Engineer: The target is a tail assembly chaperone from Ancylobacter: MKLSAIKVNTKAIEAGKWVDDIPEMGDLRLKVRGLGNSDFSRRYDELVQAIPRAERPNNRLTPDAQRKLTAQLYAETILLDWEGLSDDDGAPIAFSAEFAEQILADPEMRDFVFAVRHAAQQVAGESADAAKADGGN

The starting design is a 68-residue minibinder: SIPENRLFTRDEAIAVLRKILKDYGVTDVSDADLGKVIDKFSKGPTLTVKQMRSMKTYAKVYLEMQQQ

A model of the two together, with the target as the first chain:
């Protein structure tokens, strides 16, 4: 195992990149930071610690608390932009972090949460795969 | 290293998906059902490196979220 094959491309993980061809999302494109970026872990810990004990029975988040934490975490630390999202009249919906959090927190929008996580993990995985390809001769 | 122009057969994609499923403790999925997953990423007989990576990501995310 070469040392360079272990190296992760932090520029894409930290700055984010556009991801297309997201499964079952048509022409939707998301600009996302990689899963595991420097803000993600720090913010996760802060958000968990802020959750009232009533929403953490037996030291576990309720499903509603988990969904809301995920929505806030992804909107703040992962999702940067989108293209190709429209309302029922076909009018484009402009990106905003506030609206992104609202969509991500909606229990009927689980497929959008999946899409954001898929894109973010794609960015993180591409960085790891690129390092392995460099060292894989 | 894997060249960017390498193409993977559908049988290779099935083998990759089975390895991922096995790592998550899932062993009872038919080749036909794995073919349906592959169809989300490629309409033809082969997959590109980009398609393979996206397919692997999809499978891992799907398995993680289904087990929550």
């Amino acid at each position: 195992m070469k040392l360079s094959a272990i190296k992760v491309n932090t520029k894409a993980i930290e700055a984010g990149k556009w991801v297309d061809d997201i499964p079952e999302m048509g022409d939707l494109r998301l600009k996302v930071r990689g899963l595991g970026n420097s803000d993600f872990s720090r913010r996760y810990d802060e958000l968990v610690q802020a959750i009232p004990r009533a929403e953490r029975p037996n030291n576990r988040l309720t499903p509603d608390a988990q969904r809301k934490l995920t929505a806030q975490l992804y909107a703040e630390t992962i999702l940067l932009d989108w293209e190709g999202l429209s309302d029922d009249d076909g009018a484009p919906i402009a990106f905003s972090a506030e609206f992104a959090e609202q969509i991500l927190a909606d229990p009927e929008m689980r497929d959008f949460v999946f899409a954001v996580r898929h894109a973010a993990q794609q960015v993180a995985g591409e960085s790891a795969d690129a390092a392995k390809a460099d060292g894989g001769n | 290293s894997i060249p960017e122009n390498r193409l993977f057969t559908r049988d290779e994609a099935i083998a990759v998906l089975r390895k991922i499923l096995k790592d998550y403790g899932v062993t009872d999925v038919s080749d036909a059902d794995l073919g349906k997953v592959i169809d989300k990423f490629s309409k033809g007989p082969t997959l590109t490196v980009k398609q393979m990576r996206s397919m692997k990501t999809y499978a891992k995310v799907y398995l993680e979220m289904q087990q929550q």

Analyst: All structures and binding effects here are computed, and experiments would have to confirm them.

Engineer: In the first round, is the binder's p.Phe41Gln variant predicted to outperform the starting design?

Analyst: No, it underperforms in the prediction. Phe41, in the binder's second helix, rests against the target's Pro23, and with glutamine no reliable binding pose emerges. A polar amide is probably a poor partner for proline's nonpolar ring. Phe41 stays.

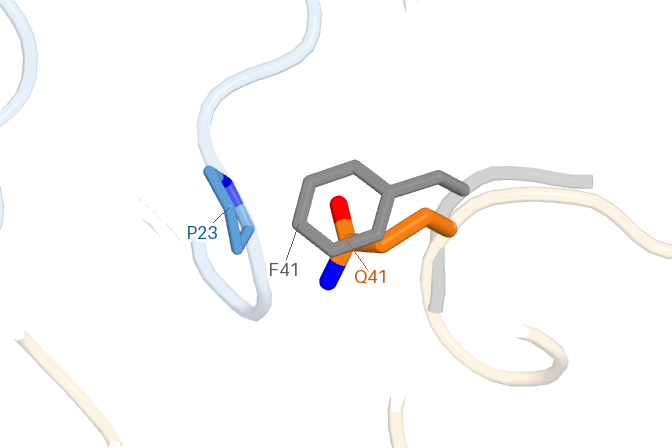
Binder p.Phe41Gln overlaid on the earlier pose near Pro23, with the old side chain gray, the new one orange and the target blue. Each close-up shows one of several predicted models, with close polar atoms joined by dashes; the text follows the consensus of the predictions, so the two can differ.

Engineer: What is the expected binding outcome of p.Val61Thr?

Analyst: Probably improved binding, so it becomes the running best. Val61, in the third helix, lies against the target's Phe114, Arg117 and Gln121. Threonine keeps the first two contacts, adds His118 and hydrogen-bonds to Gln121. The binder's Glu64 also gains a bond to Gln121, while its Ser54 loses one to His118. A hydroxyl on a valine-sized side chain seems to suit this partly polar patch.

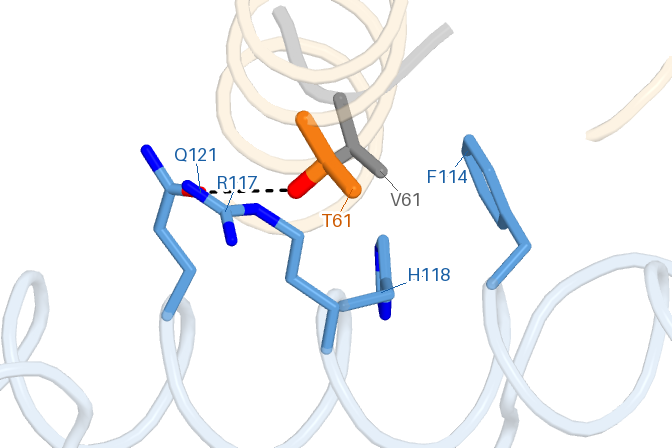
p.Val61Thr with target Phe114, Arg117, His118 and Gln121.

Engineer: Is p.Glu64Ile a gain-of-affinity mutation?

Analyst: No, predicted affinity drops sharply, and the mutation is discarded. Glu64, in the third helix, forms a salt bridge with the target's Arg117 and a hydrogen bond with its Gln121. Isoleucine can make neither, which may be why the model finds no convincing placement.

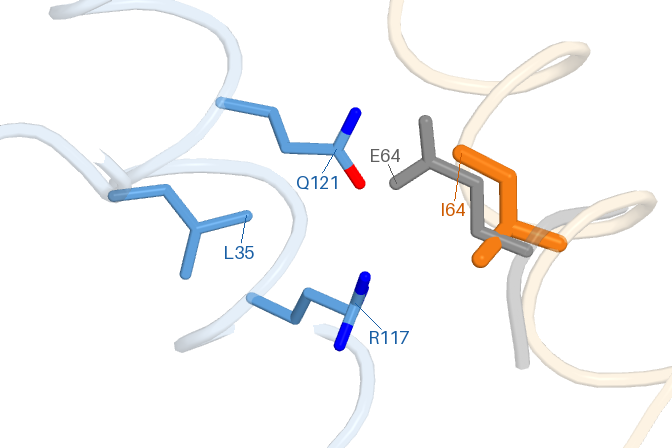
p.Glu64Ile with target Leu35, Arg117 and Gln121.

Engineer: Is p.Tyr58Leu tolerated without loss of affinity?

Analyst: No, much of the predicted affinity is lost, so Tyr58 stays. From the third helix, its ring touches the target's Pro23, Phe114 and His118. With leucine the pose becomes uncertain, suggesting that a smaller, branched group cannot replace the flat aromatic surface.

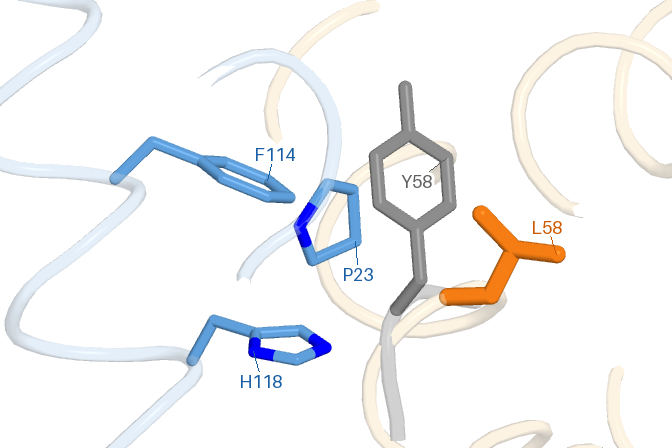
p.Tyr58Leu overlaid on the earlier pose, with target Pro23, Phe114 and His118.

Engineer: Does p.Lys56Glu leave binding intact?

Analyst: Yes, modelled binding is essentially untouched. Neither residue at this third-helix position makes lasting contact with the target, which probably explains why reversing the charge matters little. The binder's Thr57 does lose a hydrogen bond to the target's Gln122. The running best is unchanged.

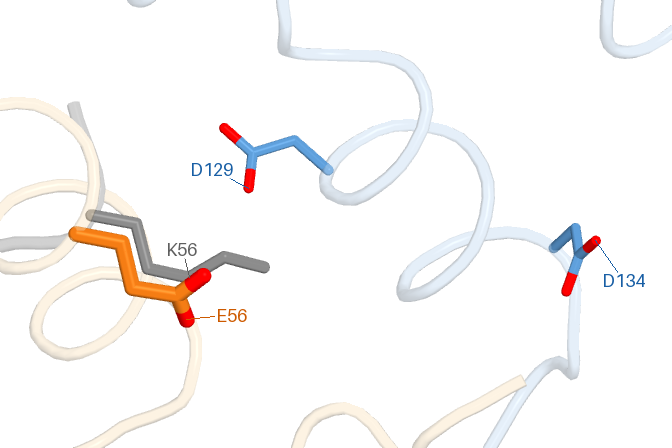
p.Lys56Glu with target Asp129 and Asp134.

Engineer: Is the p.Tyr62Glu variant a stronger or weaker binder than the running best?

Analyst: Far weaker, by prediction, and it is dropped. Tyr62, in the third helix, leans on the target's Phe114, whereas the glutamate variant has no dependable pose. Replacing a ring with a charge likely removes useful packing against that phenylalanine.

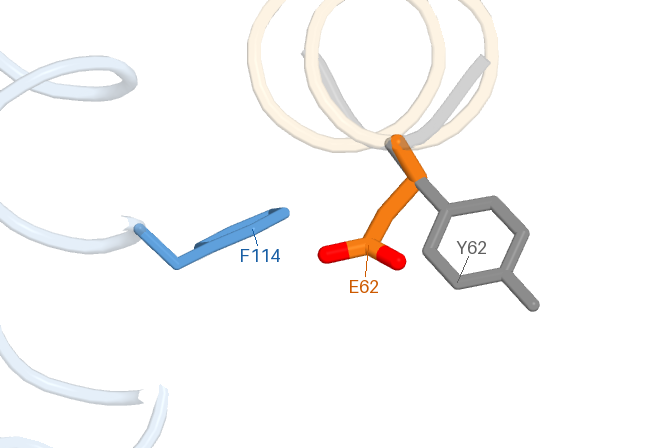
p.Tyr62Glu overlaid on the earlier pose, with target Phe114.

Engineer: Does p.Met55Leu outperform the running best?

Analyst: No, they are expected to perform alike, and Met55 stays. Neither side chain consistently reaches the target from this spot in the third helix. The bond from the binder's Glu64 to the target's Gln121 disappears at no evident cost.

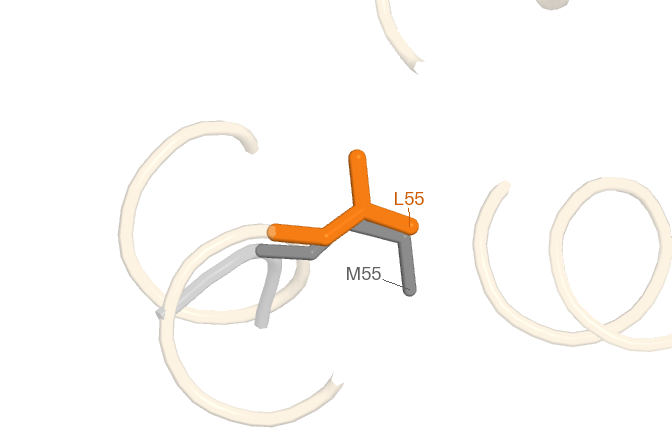
p.Met55Leu, with no target residue close enough to draw.

Engineer: What should we expect from p.Met65Leu?

Analyst: Probably diminished binding, so it is set aside. Met65, late in the third helix, nestles against the target's Phe114 and Arg117, and leucine leaves the pose unresolved. Both are hydrophobic, so methionine's reach and flexibility may be what count.

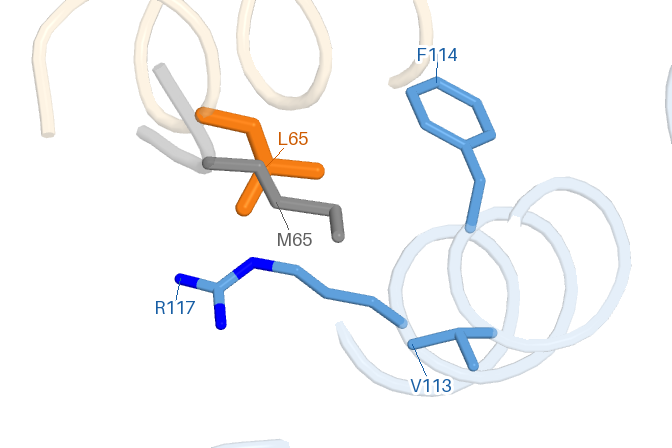
p.Met65Leu with target Val113, Phe114 and Arg117.

Engineer: Does p.Ile2Val gain affinity?

Analyst: No, computed affinity is about the same. Position 2, in the binder's opening loop, has no persistent target contact with either residue, so one carbon fewer apparently matters little. Ile2 remains.

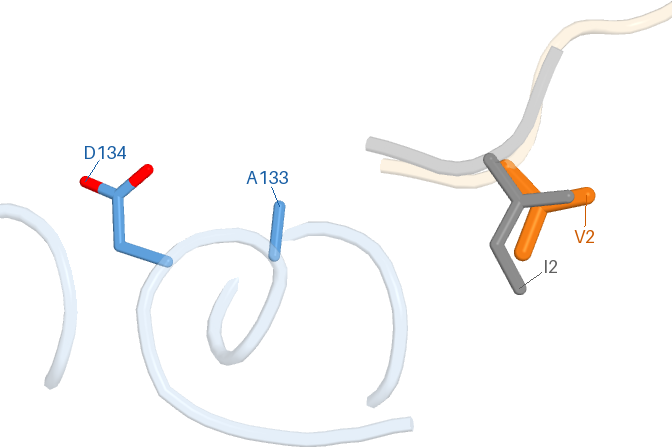
p.Ile2Val with target Ala133 and Asp134.

Engineer: Is p.Thr57His tolerated?

Analyst: No, the predicted loss of affinity is large, and Thr57 stays. This third-helix residue fits against the target's His118, Gln121 and Gln122, hydrogen-bonding to the last. Histidine yields no trustworthy pose, perhaps because its ring cannot reproduce the fit of a small hydroxyl-bearing side chain.

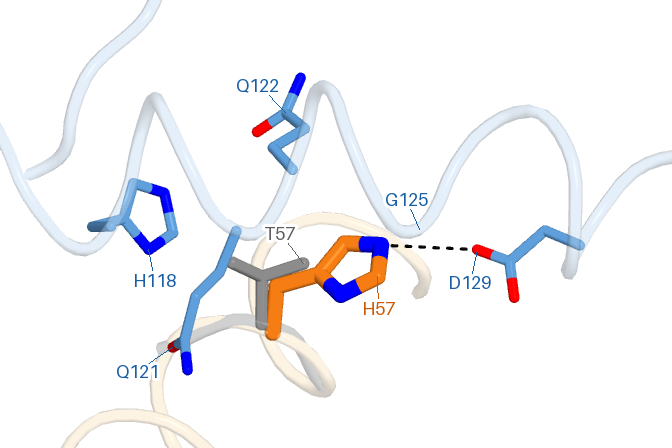
p.Thr57His with target His118, Gln121, Gln122, Gly125 and Asp129.

Engineer: Does binding stay intact with p.Tyr58Phe?

Analyst: Yes, it is predicted to change very little. Phenylalanine retains the target's Pro23 and Phe114, though it loses His118. Set beside the leucine result, this suggests the ring matters and the hydroxyl is dispensable. The running best keeps tyrosine.

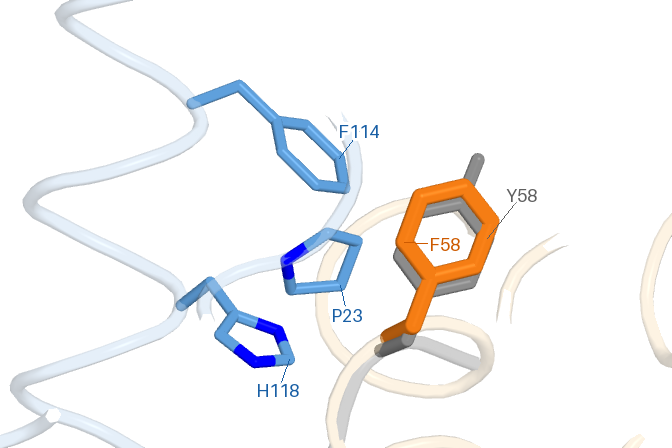
p.Tyr58Phe with target Pro23, Phe114 and His118.

Engineer: Is p.Ser54His stronger or weaker than the running best?

Analyst: Much stronger in the prediction, and it takes over as the running best. Ser54, in the third helix, only grazes the target's Asp21, Pro23, His118 and Gln122. Histidine hydrogen-bonds to His118 and the backbone of Asp20 and Asp21, and presses against Asp21 and Gln122. Its larger polar ring appears to span the gap between the target's loop and helix.

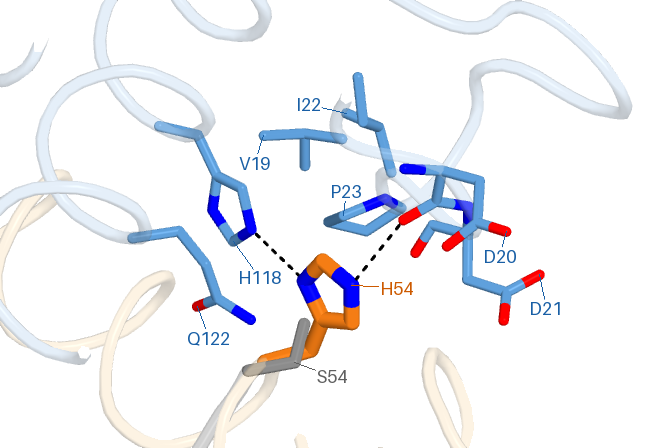
p.Ser54His with target Val19 through Pro23, His118 and Gln122.

Engineer: Does p.Phe41Met outperform that design?

Analyst: Yes, it is predicted to, and it is the new running best. Methionine touches the target's Pro23 as phenylalanine does. Elsewhere, the binder's Lys40, His54 and Tyr58 gain packing against the target's Glu24, Pro23 and His118, respectively. A flexible side chain that stays nonpolar, unlike glutamine, may let its neighbors settle closer.

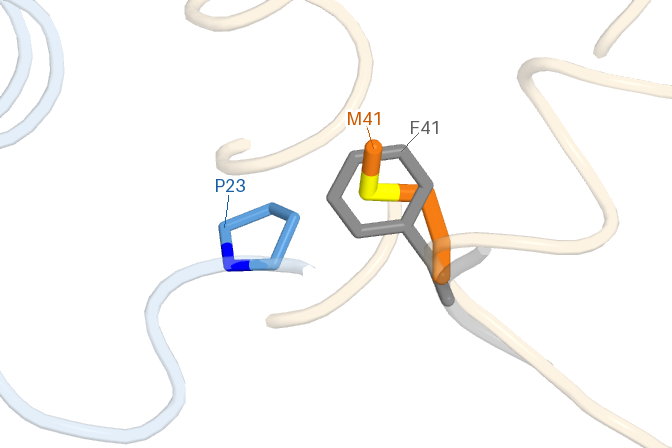
p.Phe41Met with target Pro23.

Engineer: What outcome is expected for p.Lys50Glu?

Analyst: Probably greatly diminished binding, so Lys50 stays. From the third helix it forms salt bridges with the target's Asp20 and Asp21 and lies along Asp21. Glutamate gives no settled pose, plausibly because attraction to that acidic loop turns into repulsion.

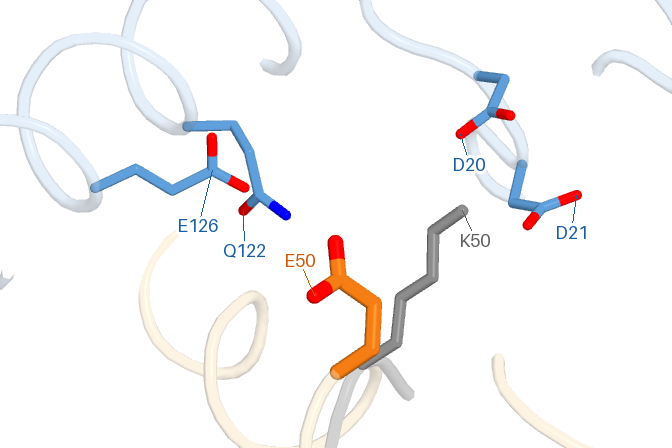
p.Lys50Glu overlaid on the earlier pose, with target Asp20, Asp21, Gln122 and Glu126.

Engineer: Is p.Thr57Ile a gain-of-affinity mutation?

Analyst: No, it cuts predicted affinity steeply and is dropped. Threonine's contacts with the target's His118, Gln121 and Gln122 give way to an uncertain pose. Isoleucine is similarly branched but larger, and cannot hydrogen-bond to Gln122. Together with histidine, it points to a need for small size, a hydroxyl, or both.

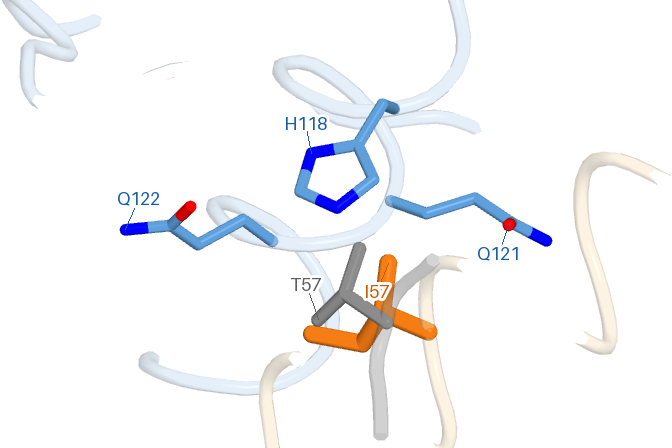
p.Thr57Ile with target His118, Gln121 and Gln122.

Engineer: Is p.Glu64Trp tolerated without loss of affinity?

Analyst: No, computed affinity falls a long way, and Glu64 remains. Tryptophan rests against the target's Arg117, but the salt bridge is gone, as is the binder's Met65 contact with that arginine. As with isoleucine, nonpolar bulk seems no substitute for negative charge.

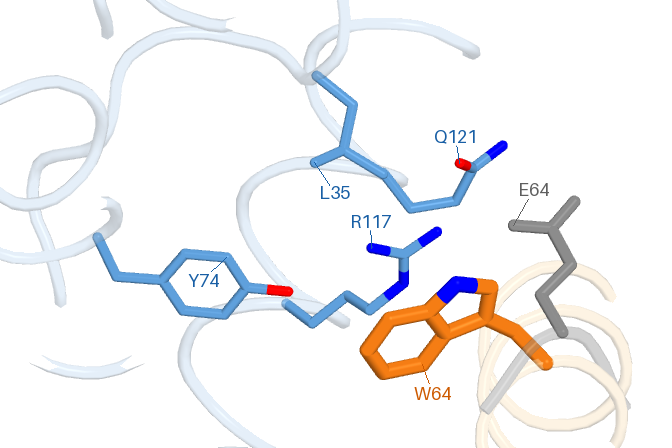
p.Glu64Trp with target Leu35, Tyr74, Arg117 and Gln121.

Engineer: Does p.Tyr62Leu leave binding intact?

Analyst: No, it badly impairs predicted binding, so Tyr62 stays. Where tyrosine meets the target's Phe114, leucine produces no reliable pose. Since glutamate and leucine both fare poorly, the aromatic ring may be the important feature, though phenylalanine is untested here.

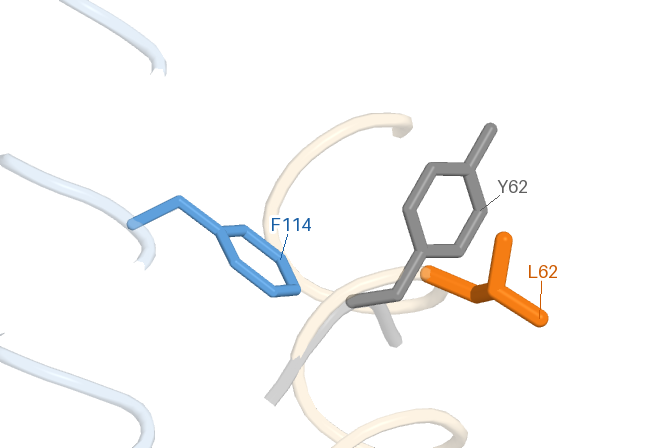
p.Tyr62Leu overlaid on the earlier pose, with target Phe114.

Engineer: Is p.Lys50Leu stronger or weaker than the running best?

Analyst: It is predicted to be much weaker and is not kept. Leucine cannot form lysine's salt bridges with the target's Asp20 and Asp21, and the pose is again in doubt. Even a neutral replacement is costly, so the positive charge itself probably matters.

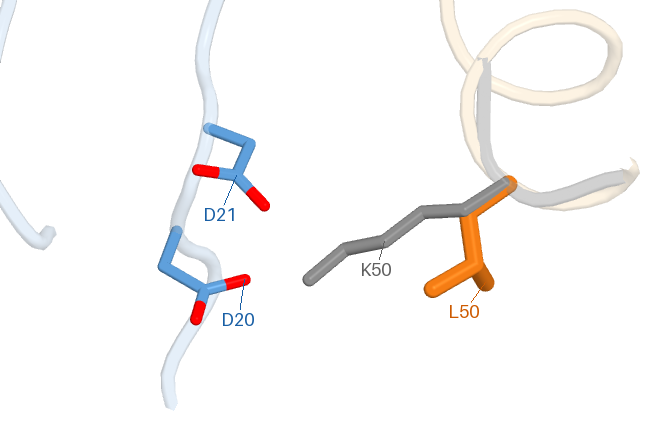
p.Lys50Leu overlaid on the earlier pose, with target Asp20 and Asp21.

Engineer: Which design comes out best overall?

Analyst: The one carrying p.Val61Thr, p.Ser54His and p.Phe41Met, with a confidently modelled interface and far better predicted binding than the start: SIPENRLFTRDEAIAVLRKILKDYGVTDVSDADLGKVIDKMSKGPTLTVKQMRHMKTYAKTYLEMQQQ

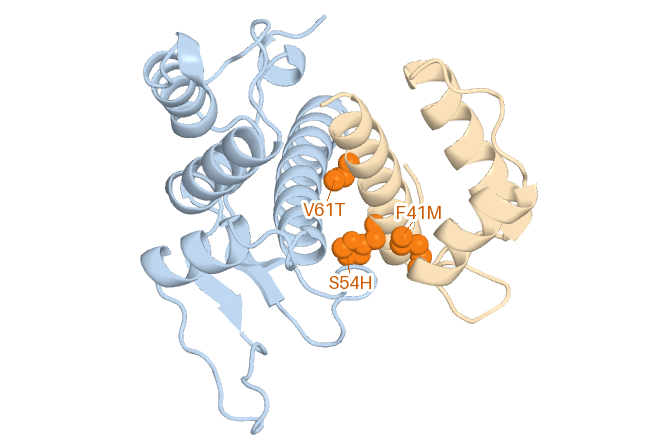
The final complex, with the target pale blue, the binder pale orange and the side chains that differ from the start as orange spheres.

Engineer: What does this target want from a binder?

Analyst: The predictions favor a binder that grips both the target's Asp20–Glu24 loop and its Phe114–Gln122 helical stretch, mostly through the binder's third helix. At the loop, they favor a positive charge at binder position 50 and a flexible nonpolar methionine at 41, with Lys40 pairing with the target's Glu24. Histidine at 54 links loop and helix through hydrogen bonds.

Around the target's Phe114, they favor aromatic rings at binder positions 58 and 62 and methionine at 65. Small, polar threonines suit 57 and 61, although the final model no longer shows Thr61 hydrogen-bonding to the target's Gln121. A negative charge at 64 matches the target's Arg117.

They disfavor removing the charge at 50 or 64, enlarging 57, putting glutamine at 41 or glutamate at 62, and using leucine at 58, 62 or 65. The mutations tried at 2, 55 and 56, which lack lasting target contacts, make little predicted difference.